Designing a minibinder against a Shewanella PrtN family protein

The target is a pyocin activator PrtN family protein from Shewanella.

Target sequence: MTLPTLPASKSKHEQQNIFALITVAQHLIEVHNSPLLPYLVVAKDYLGYKTDKTAKAKLHDGTIEKLGLVPTSPYLGRKAPVFIKAFDLANYLIQHRNVEISHY

Starting binder sequence: FERLLRAMLRLPLDSRVSAARFIAQLMSPDSELGKLARRFLSLVEAGESPAVTDAAFREVVDEIRRMYREANN

Folding the sequences together gives this model.
């Protein structure tokens, strides 16, 4: 008897991850009315950084990129706001908070 | 769920690219969905026209729809 379903078990987990990714990302888009979420909102509401100073430090020291979130700056200028794509945040949330994320 | 999939088709390109990258990471290389996601990404990287990349992303969404319908039978 071959191992009965490593591909099948992996496939069910993969399916669940895909459905969760889409559901969480679209929920984020609906709540924030944009596929791009302002970084400071993400930092406060989803990453737990309590001050803008801390949030900006984590952006500039590379911590956010290490979490797998790609900061996006669609406008020019050094004062231009930084955004996080909803799918980036959704993937982070399902990977690092699987049980609790299923409630968002 | 169907509403969410249709909304994905209307996302800007950079968001569709982001979605496809994570789909490719979450799915095995042998899966049809993983293959379709990587194909879409390759076409975008090659600079293909919107008509080509839109069609490729629609194939990604169609496979997700098939998987969802199968899982819910």
């Amino acid at each position: 008897m071959t191992l009965p379903t490593l591909p099948a078990s992996k496939s069910k987990h993969e399916q669940q991850n895909i459905f969760a990714l889409i559901t969480v990302a679209q929920h984020l888009i609906e709540v924030h009315n944009s596929p791009l979420l302002p970084y400071l909102v993400v930092a406060k509401d989803y990453l737990g950084y309590k001050t803008d100073k801390t949030a900006k430090a984590k952006l500039h020291d590379g911590t956010i990129e290490k979490l797998g979130l790609v900061p996006t700056s669609p406008y020019l200028g050094r004062k231009a706001p930084v955004f996080i794509k909803a799918f980036d945040l959704a993937n982070y949330l399902i990977q690092h908070r699987n049980v609790e994320i299923s409630h968002y | 769920f169907e509403r969410l999939l249709r909304a994905m088709l209307r996302l800007p390109l950079d968001s569709r690219v982001s979605a496809a990258r994570f789909i490719a990471q979450l799915m095995s290389p042998d899966s049809e969905l993983g293959k379709l996601a990587r194909r879409f990404l390759s076409l975008v990287e090659a600079g293909e026209s919107p008509a080509v990349t839109d069609a490729a992303f629609r194939e990604v969404v169609d496979e997700i729809r098939r998987m969802y319908r199968e899982a819910n039978n």

The structures and binding effects that follow are computed, and it would take experiments to confirm them.

We begin with lysine in place of Leu26, in the binder's second helix, and computed binding goes down sharply. The leucine rests against the target's Asn17, Ile18 and Leu21, a largely hydrophobic patch. With lysine, the complex cannot be modelled reliably, so there are no new contacts to inspect. A likely reason is the cost of putting a charged group where it has to give up water. We keep the starting binder as the parent sequence, the one on which new substitutions are made.

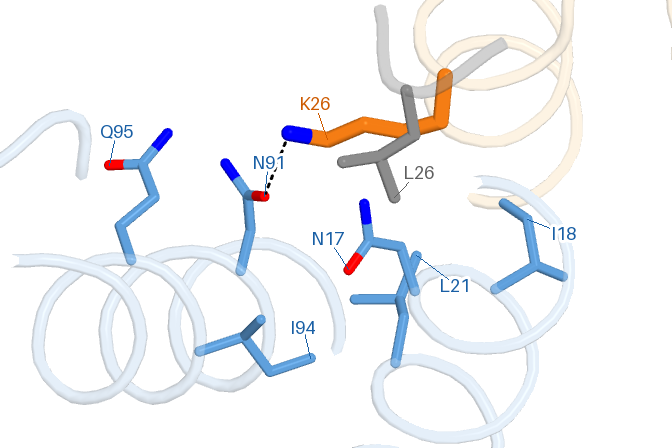
Lysine in place of binder Leu26 near target Asn17, Ile18 and Leu21, with the old side chain gray, the new one orange and the target's residues blue. Throughout, dashed lines are the polar contacts of just the one model drawn; the discussion ignores those that don't recur across predictions.

With aspartate in place of Ser28, in the loop after that helix, predicted affinity is about the same. The serine makes a backbone hydrogen bond to the target's Glu14, and the aspartate keeps it, presumably because that bond depends little on the side chain. Two negative charges now lie close together, but with no evident penalty. The substitution is not kept.

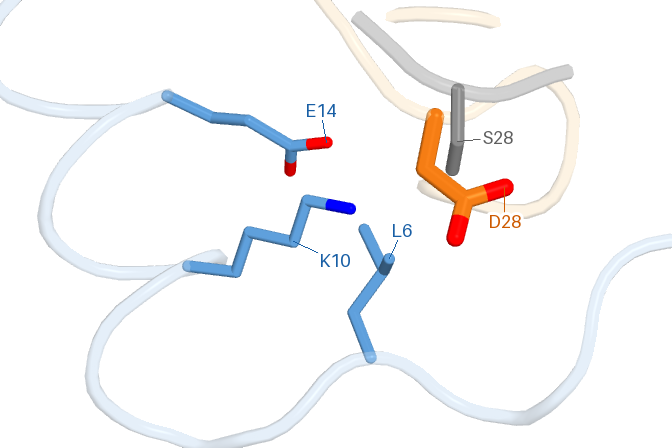
Aspartate in place of binder Ser28, with target Leu6, Lys10 and Glu14.

Next comes histidine in place of Leu26, which is computed to be strongly unfavorable. Again no dependable binding arrangement emerges to replace the leucine's contacts with target Asn17, Ile18 and Leu21. Histidine is often neutral, so charge may not be the whole problem: a flat, polar ring is probably also a poor stand-in for a branched hydrocarbon. Leucine stays.

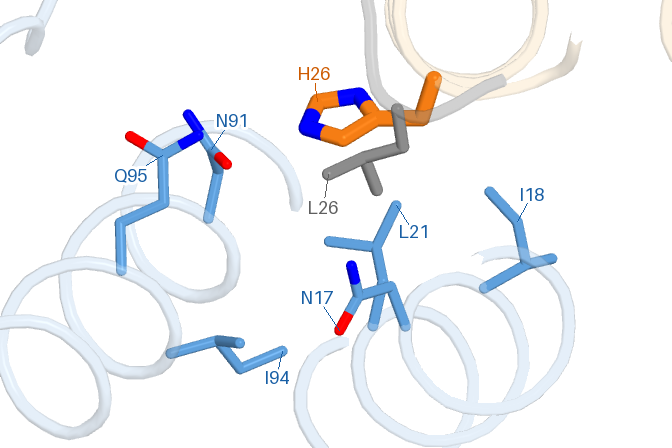
Histidine in place of binder Leu26, with target Asn17, Ile18, Leu21 and their neighbors.

In the binder's fourth helix, valine in place of Ile64 leaves computed binding essentially level. Valine is one carbon smaller, yet it touches the same target residues, Ile18 and Ile22. Elsewhere, binder Leu5 picks up target Ile22, and binder Phe22 picks up target Leu21. Either branched side chain seems to serve here, and the parent sequence keeps its isoleucine.

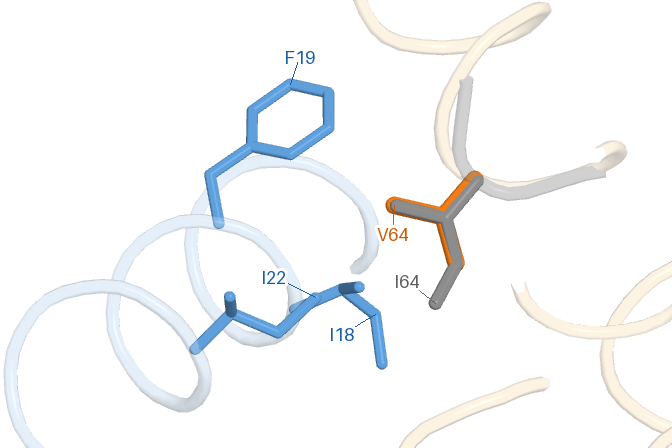
Valine in place of binder Ile64, with target Ile18, Phe19 and Ile22.

Now take arginine in place of Ser18, in the second helix. Predicted affinity falls steeply. The serine lies against the target's Lys85 and hydrogen-bonds to its Asp88. You might imagine arginine pairing with that aspartate, but the design yields no trustworthy model of the complex. The long side chain may be too big for the site, and it could bring positive charge close to Lys85. We leave it behind.

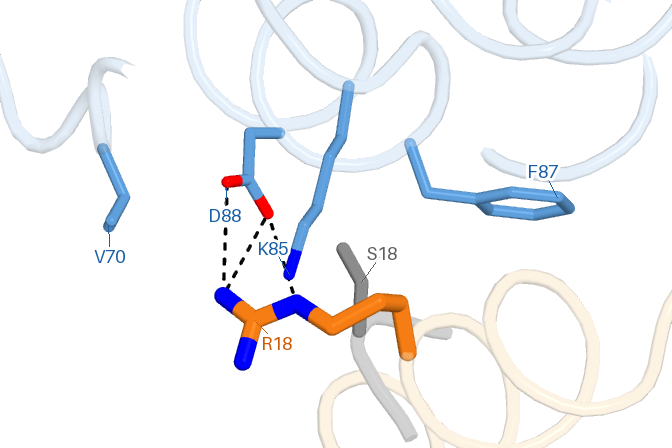
Arginine in place of binder Ser18, with target Val70, Lys85, Phe87 and Asp88.

One turn along the same helix, we have alanine in place of Phe22, and computed binding goes up. The phenylalanine contacts target Phe87, Asp88 and Asn91, whereas the alanine contacts Leu21 and Asn91. Its neighbors gain as well: binder Ser18 adds a hydrogen bond to the backbone of target Asp88, and binder Gln25 forms one with target Asn91.

The inference is that the ring holds this helix slightly off the target, and a methyl group lets it settle so that the polar groups can meet. A side chain can touch the target and still be in the way. This design becomes the parent sequence.

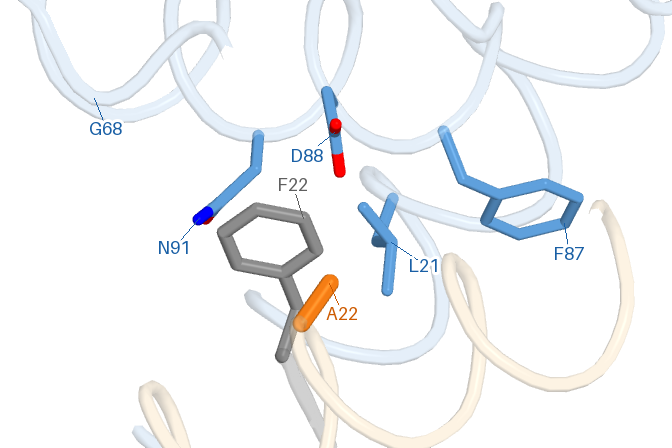
Alanine in place of binder Phe22, with target Leu21, Phe87, Asp88 and Asn91.

On that new parent, leucine in place of Ala19 is computed to be very unfavorable. The alanine, also in the second helix, sits against target Phe87. Leucine keeps that contact and reaches target Leu21 too, but binder Met8 loses Phe87, and binder Leu4 loses its backbone hydrogen bond to target Gln26. The extra bulk probably crowds a snug spot and displaces the first helix. We stay with alanine.

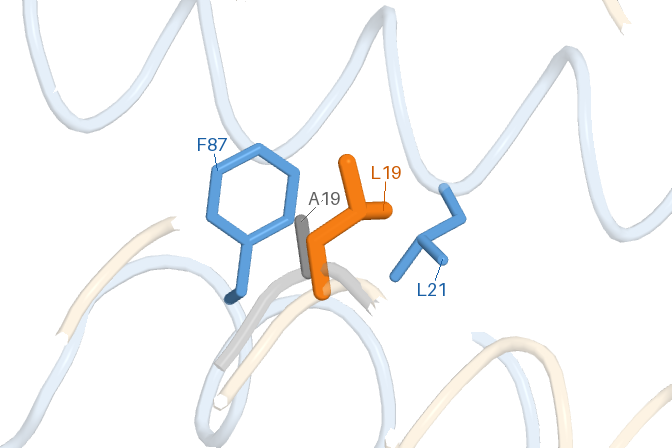
Leucine in place of binder Ala19, with target Leu21 and Phe87.

With proline in place of Leu4, near the start of the first helix, predicted affinity rises. The leucine lies against target Gln26 and makes a backbone hydrogen bond to it, while the proline only grazes target Ile22 and Gln26. Farther away, binder Leu26 gains a contact with target Gln95.

The local contacts do not explain the gain. Proline is often comfortable in the first turn of a helix, and it may steady this end or let the binder sit a little differently. It is carried forward, so the parent sequence now has both Pro4 and Ala22.

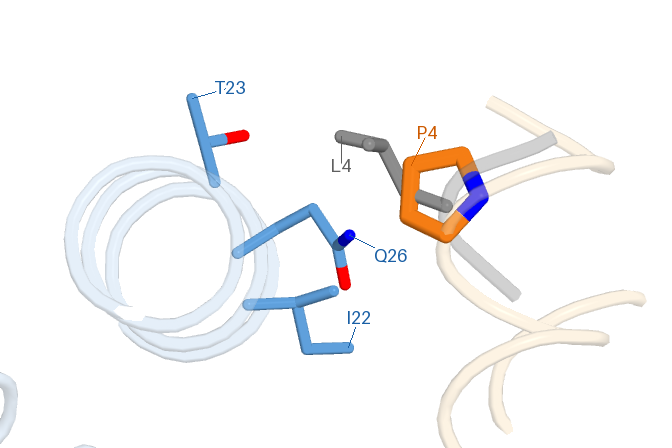
Proline in place of binder Leu4, with target Ile22, Thr23 and Gln26.

Further along the first helix, phenylalanine in place of Met8 sends computed binding down. Methionine spans the target's Ile22 and Phe87, and phenylalanine keeps only Phe87. Both side chains are hydrophobic, so the difference is probably shape: a flexible chain can bend to meet both partners where a rigid ring cannot. Methionine remains.

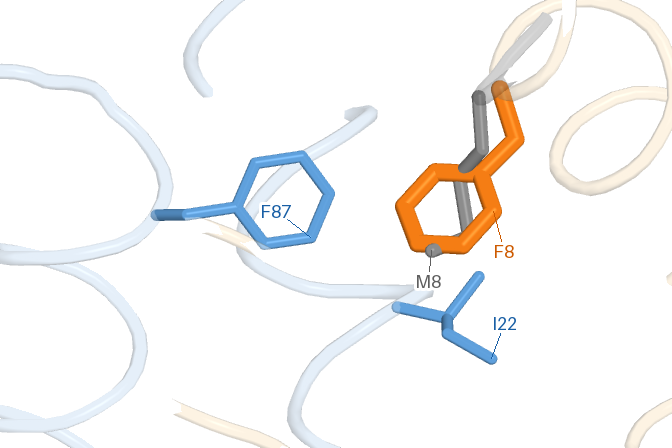
Phenylalanine in place of binder Met8, with target Ile22 and Phe87.

For tryptophan in place of Ser18, predicted affinity falls. The ring lies against target Pro35, Leu36 and Lys85, but the serine's hydrogen bonds to the side chain and backbone of target Asp88 are gone. The rest of the interface shifts too. Binder Ala7, Ser15 and Met67 gain contacts with target Gln26, Pro35 and Phe19, respectively, while binder Pro12, Asp14 and Ala22 lose theirs with target Pro35, Lys85 and Asn91.

Together with the arginine design, this suggests that the site suits a small hydrogen-bonding residue better than a bulky one. The parent sequence keeps serine.

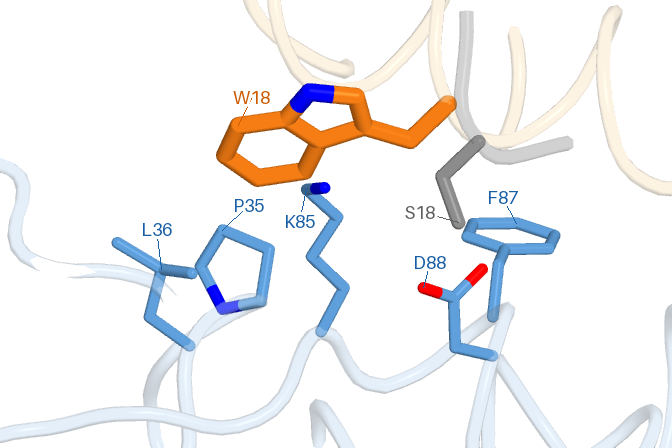
Tryptophan in place of binder Ser18, with target Pro35, Leu36, Lys85, Phe87 and Asp88.

Isoleucine in place of Leu26 makes no real difference to computed binding. In the present parent, the leucine touches target Asn17, Ile18, Leu21, Ile94 and Gln95. Isoleucine retains Asn17, Ile18 and Leu21 and trades the others for Glu14. Covering that central patch with a hydrocarbon appears to matter more than the contacts around its edge. With nothing gained, leucine stays.

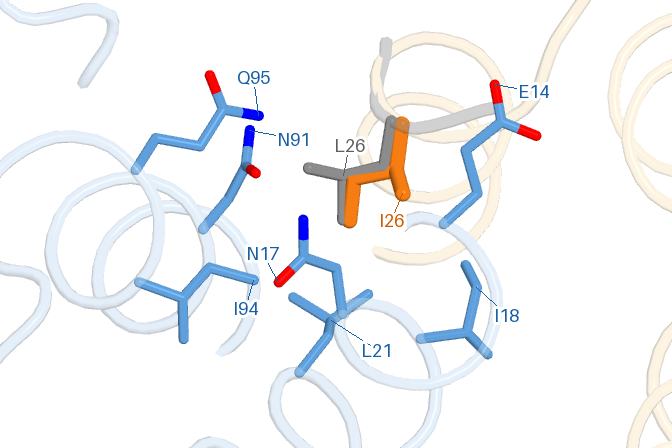
Isoleucine in place of binder Leu26, with target Glu14, Asn17, Ile18, Leu21, Ile94 and Gln95.

We return to lysine in place of Leu26, now alongside Pro4 and Ala22. It is computed to be unfavorable, though less severely than on the starting binder. This time we can see the contacts. Lysine touches target Asn17 and Ile18 and hydrogen-bonds to Asn91, but it gives up Leu21, Ile94 and Gln95. The new bond apparently does not repay the lost hydrophobic packing, which fits the histidine and isoleucine results. The parent sequence is unchanged.

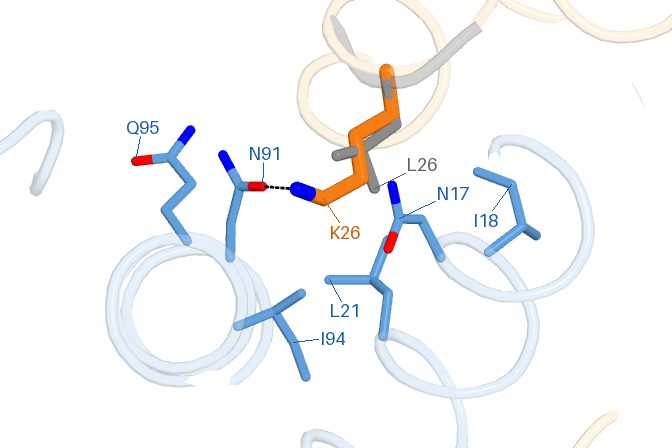
Lysine in place of binder Leu26, with target Asn17, Ile18, Leu21, Asn91, Ile94 and Gln95.

When we put phenylalanine in place of Ile23, in the second helix, predicted affinity holds roughly steady. Isoleucine touches only target Ile18. The ring extends to target Leu21, Ile22 and Phe87 as well, and binder Met67 gains target Phe19. So there seems to be room for a larger hydrophobic group, but the contacts do not tell us why the wider coverage brings no benefit. We keep isoleucine.

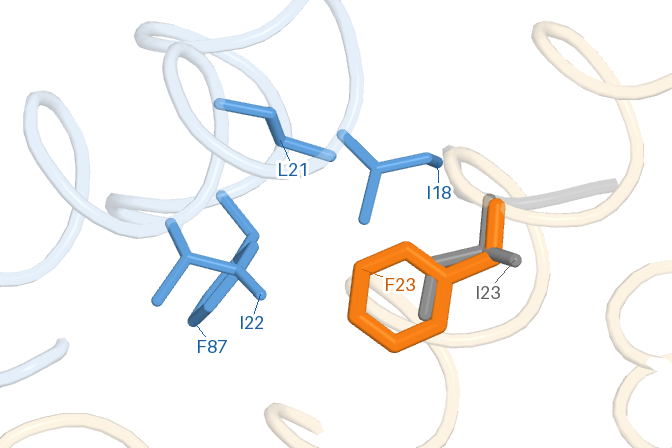
Phenylalanine in place of binder Ile23, with target Ile18, Leu21, Ile22 and Phe87.

Over in the fourth helix, aspartate in place of Tyr68 is computed to be about neutral. Both residues lie against target Phe19. Exchanging an aromatic ring for a short acid is a big chemical change, so this contact may be exposed enough for the charge to stay in water. The substitution is not carried forward.

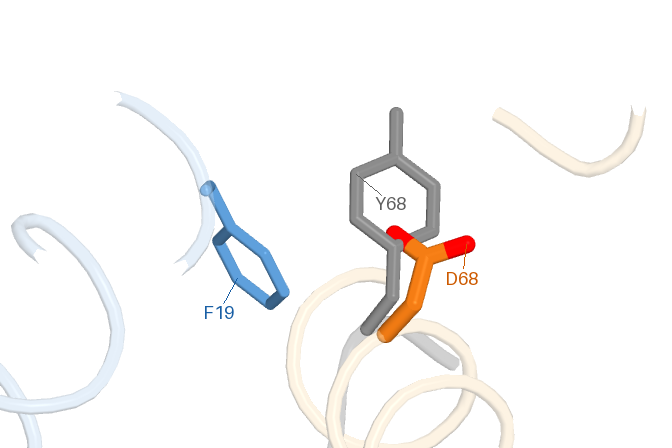
Aspartate in place of binder Tyr68, with target Phe19.

Next door, serine in place of Met67 leaves computed binding much as it is. Methionine rests on target Gln15, while the shorter serine barely reaches target Gln15 and Phe19. Binder Leu26 also loses its contact with target Gln95. Neither contact seems to contribute much, and the parent sequence stands.

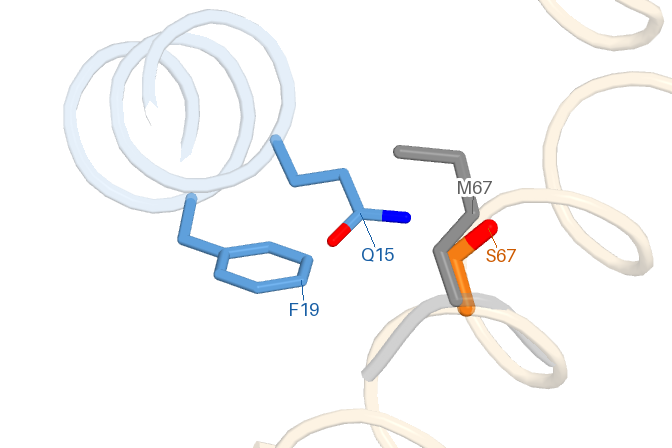
Serine in place of binder Met67, with target Gln15 and Phe19.

Back in the first helix, with tyrosine in place of Leu5, predicted affinity scarcely moves. Leucine only brushes target Ile22, and tyrosine is similarly tentative with target Phe19 and Ile22. Meanwhile, binder Phe1 loses its contacts with both of those residues, which suggests that the tip of the chain is not an essential anchor. Leucine is retained.

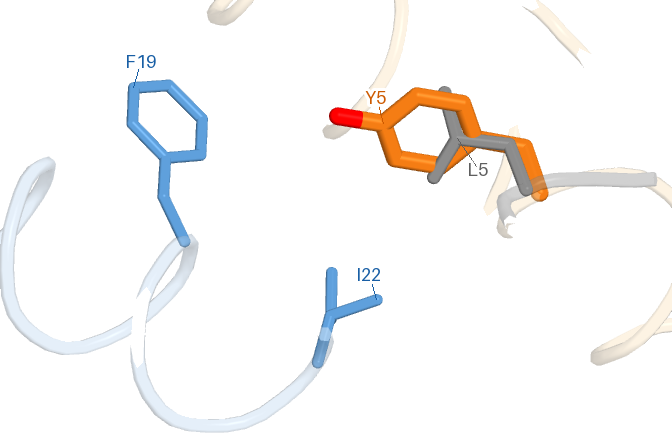
Tyrosine in place of binder Leu5, with target Phe19 and Ile22.

With alanine in place of Asp14, early in the second helix, computed binding shows no clear change. The aspartate lies against target Lys85, and alanine makes only glancing contact. Although the original pair carries opposite charges, the model shows no salt bridge between them, which may be why removing the acid costs so little. The parent sequence keeps aspartate.

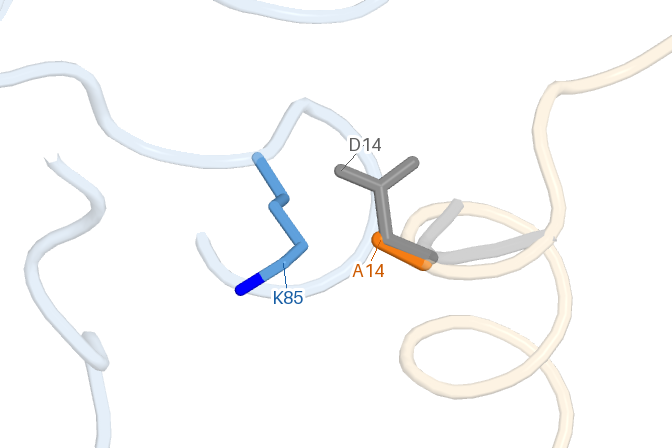
Alanine in place of binder Asp14, with target Lys85.

Glutamine in place of Tyr68 gives about the same predicted affinity as the parent sequence. Like tyrosine and aspartate, glutamine contacts target Phe19. Aromatic, acidic and neutral polar side chains thus fare alike, suggesting that this fourth-helix position asks little of its chemistry. Tyrosine stays.

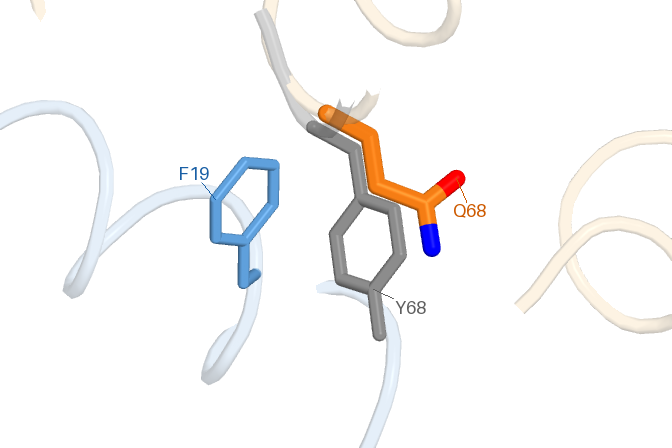
Glutamine in place of binder Tyr68, with target Phe19.

The best design overall is the starting binder with alanine in place of Phe22 and proline in place of Leu4. Its predicted affinity is far above that of the start, and its interface is modelled with confidence.

Final binder sequence: FERPLRAMLRLPLDSRVSAARAIAQLMSPDSELGKLARRFLSLVEAGESPAVTDAAFREVVDEIRRMYREANN

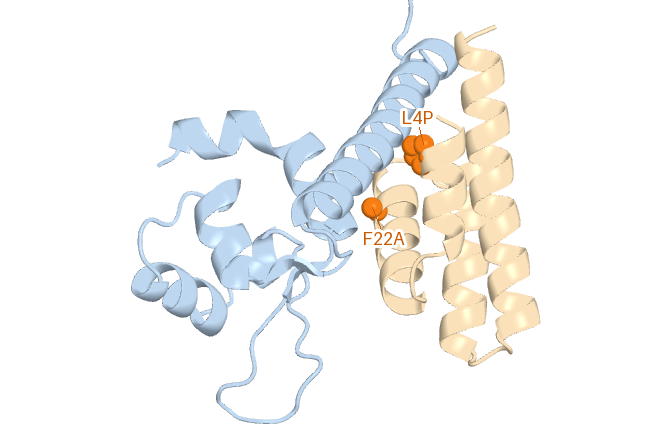
The whole final complex, with the target pale blue, the binder pale orange and the side chains that differ from the start shown as orange spheres.

So what does this target want from a binder? The predictions favor hydrophobic cover over its Ile18, Leu21, Ile22 and Phe87, with hydrogen bonds alongside to its Asp88 and Asn91. The binder's second helix does much of this work. It fares best with a small hydrogen-bonding serine at position 18 and alanines at 19 and 22, where Gln25 can then reach target Asn91. Position 26 calls for a branched hydrocarbon, either leucine or isoleucine. In the first helix, the predictions favor proline at position 4 and a flexible methionine at 8.

There is more freedom elsewhere. Binder positions 23 and 64 accept the alternative hydrophobic residues tried, and substitutions at 5, 14, 28, 67 and 68 make little computed difference. What the predictions advise against is bulk at binder positions 18, 19 and 22, a rigid ring at 8, and charged or polar side chains at 26.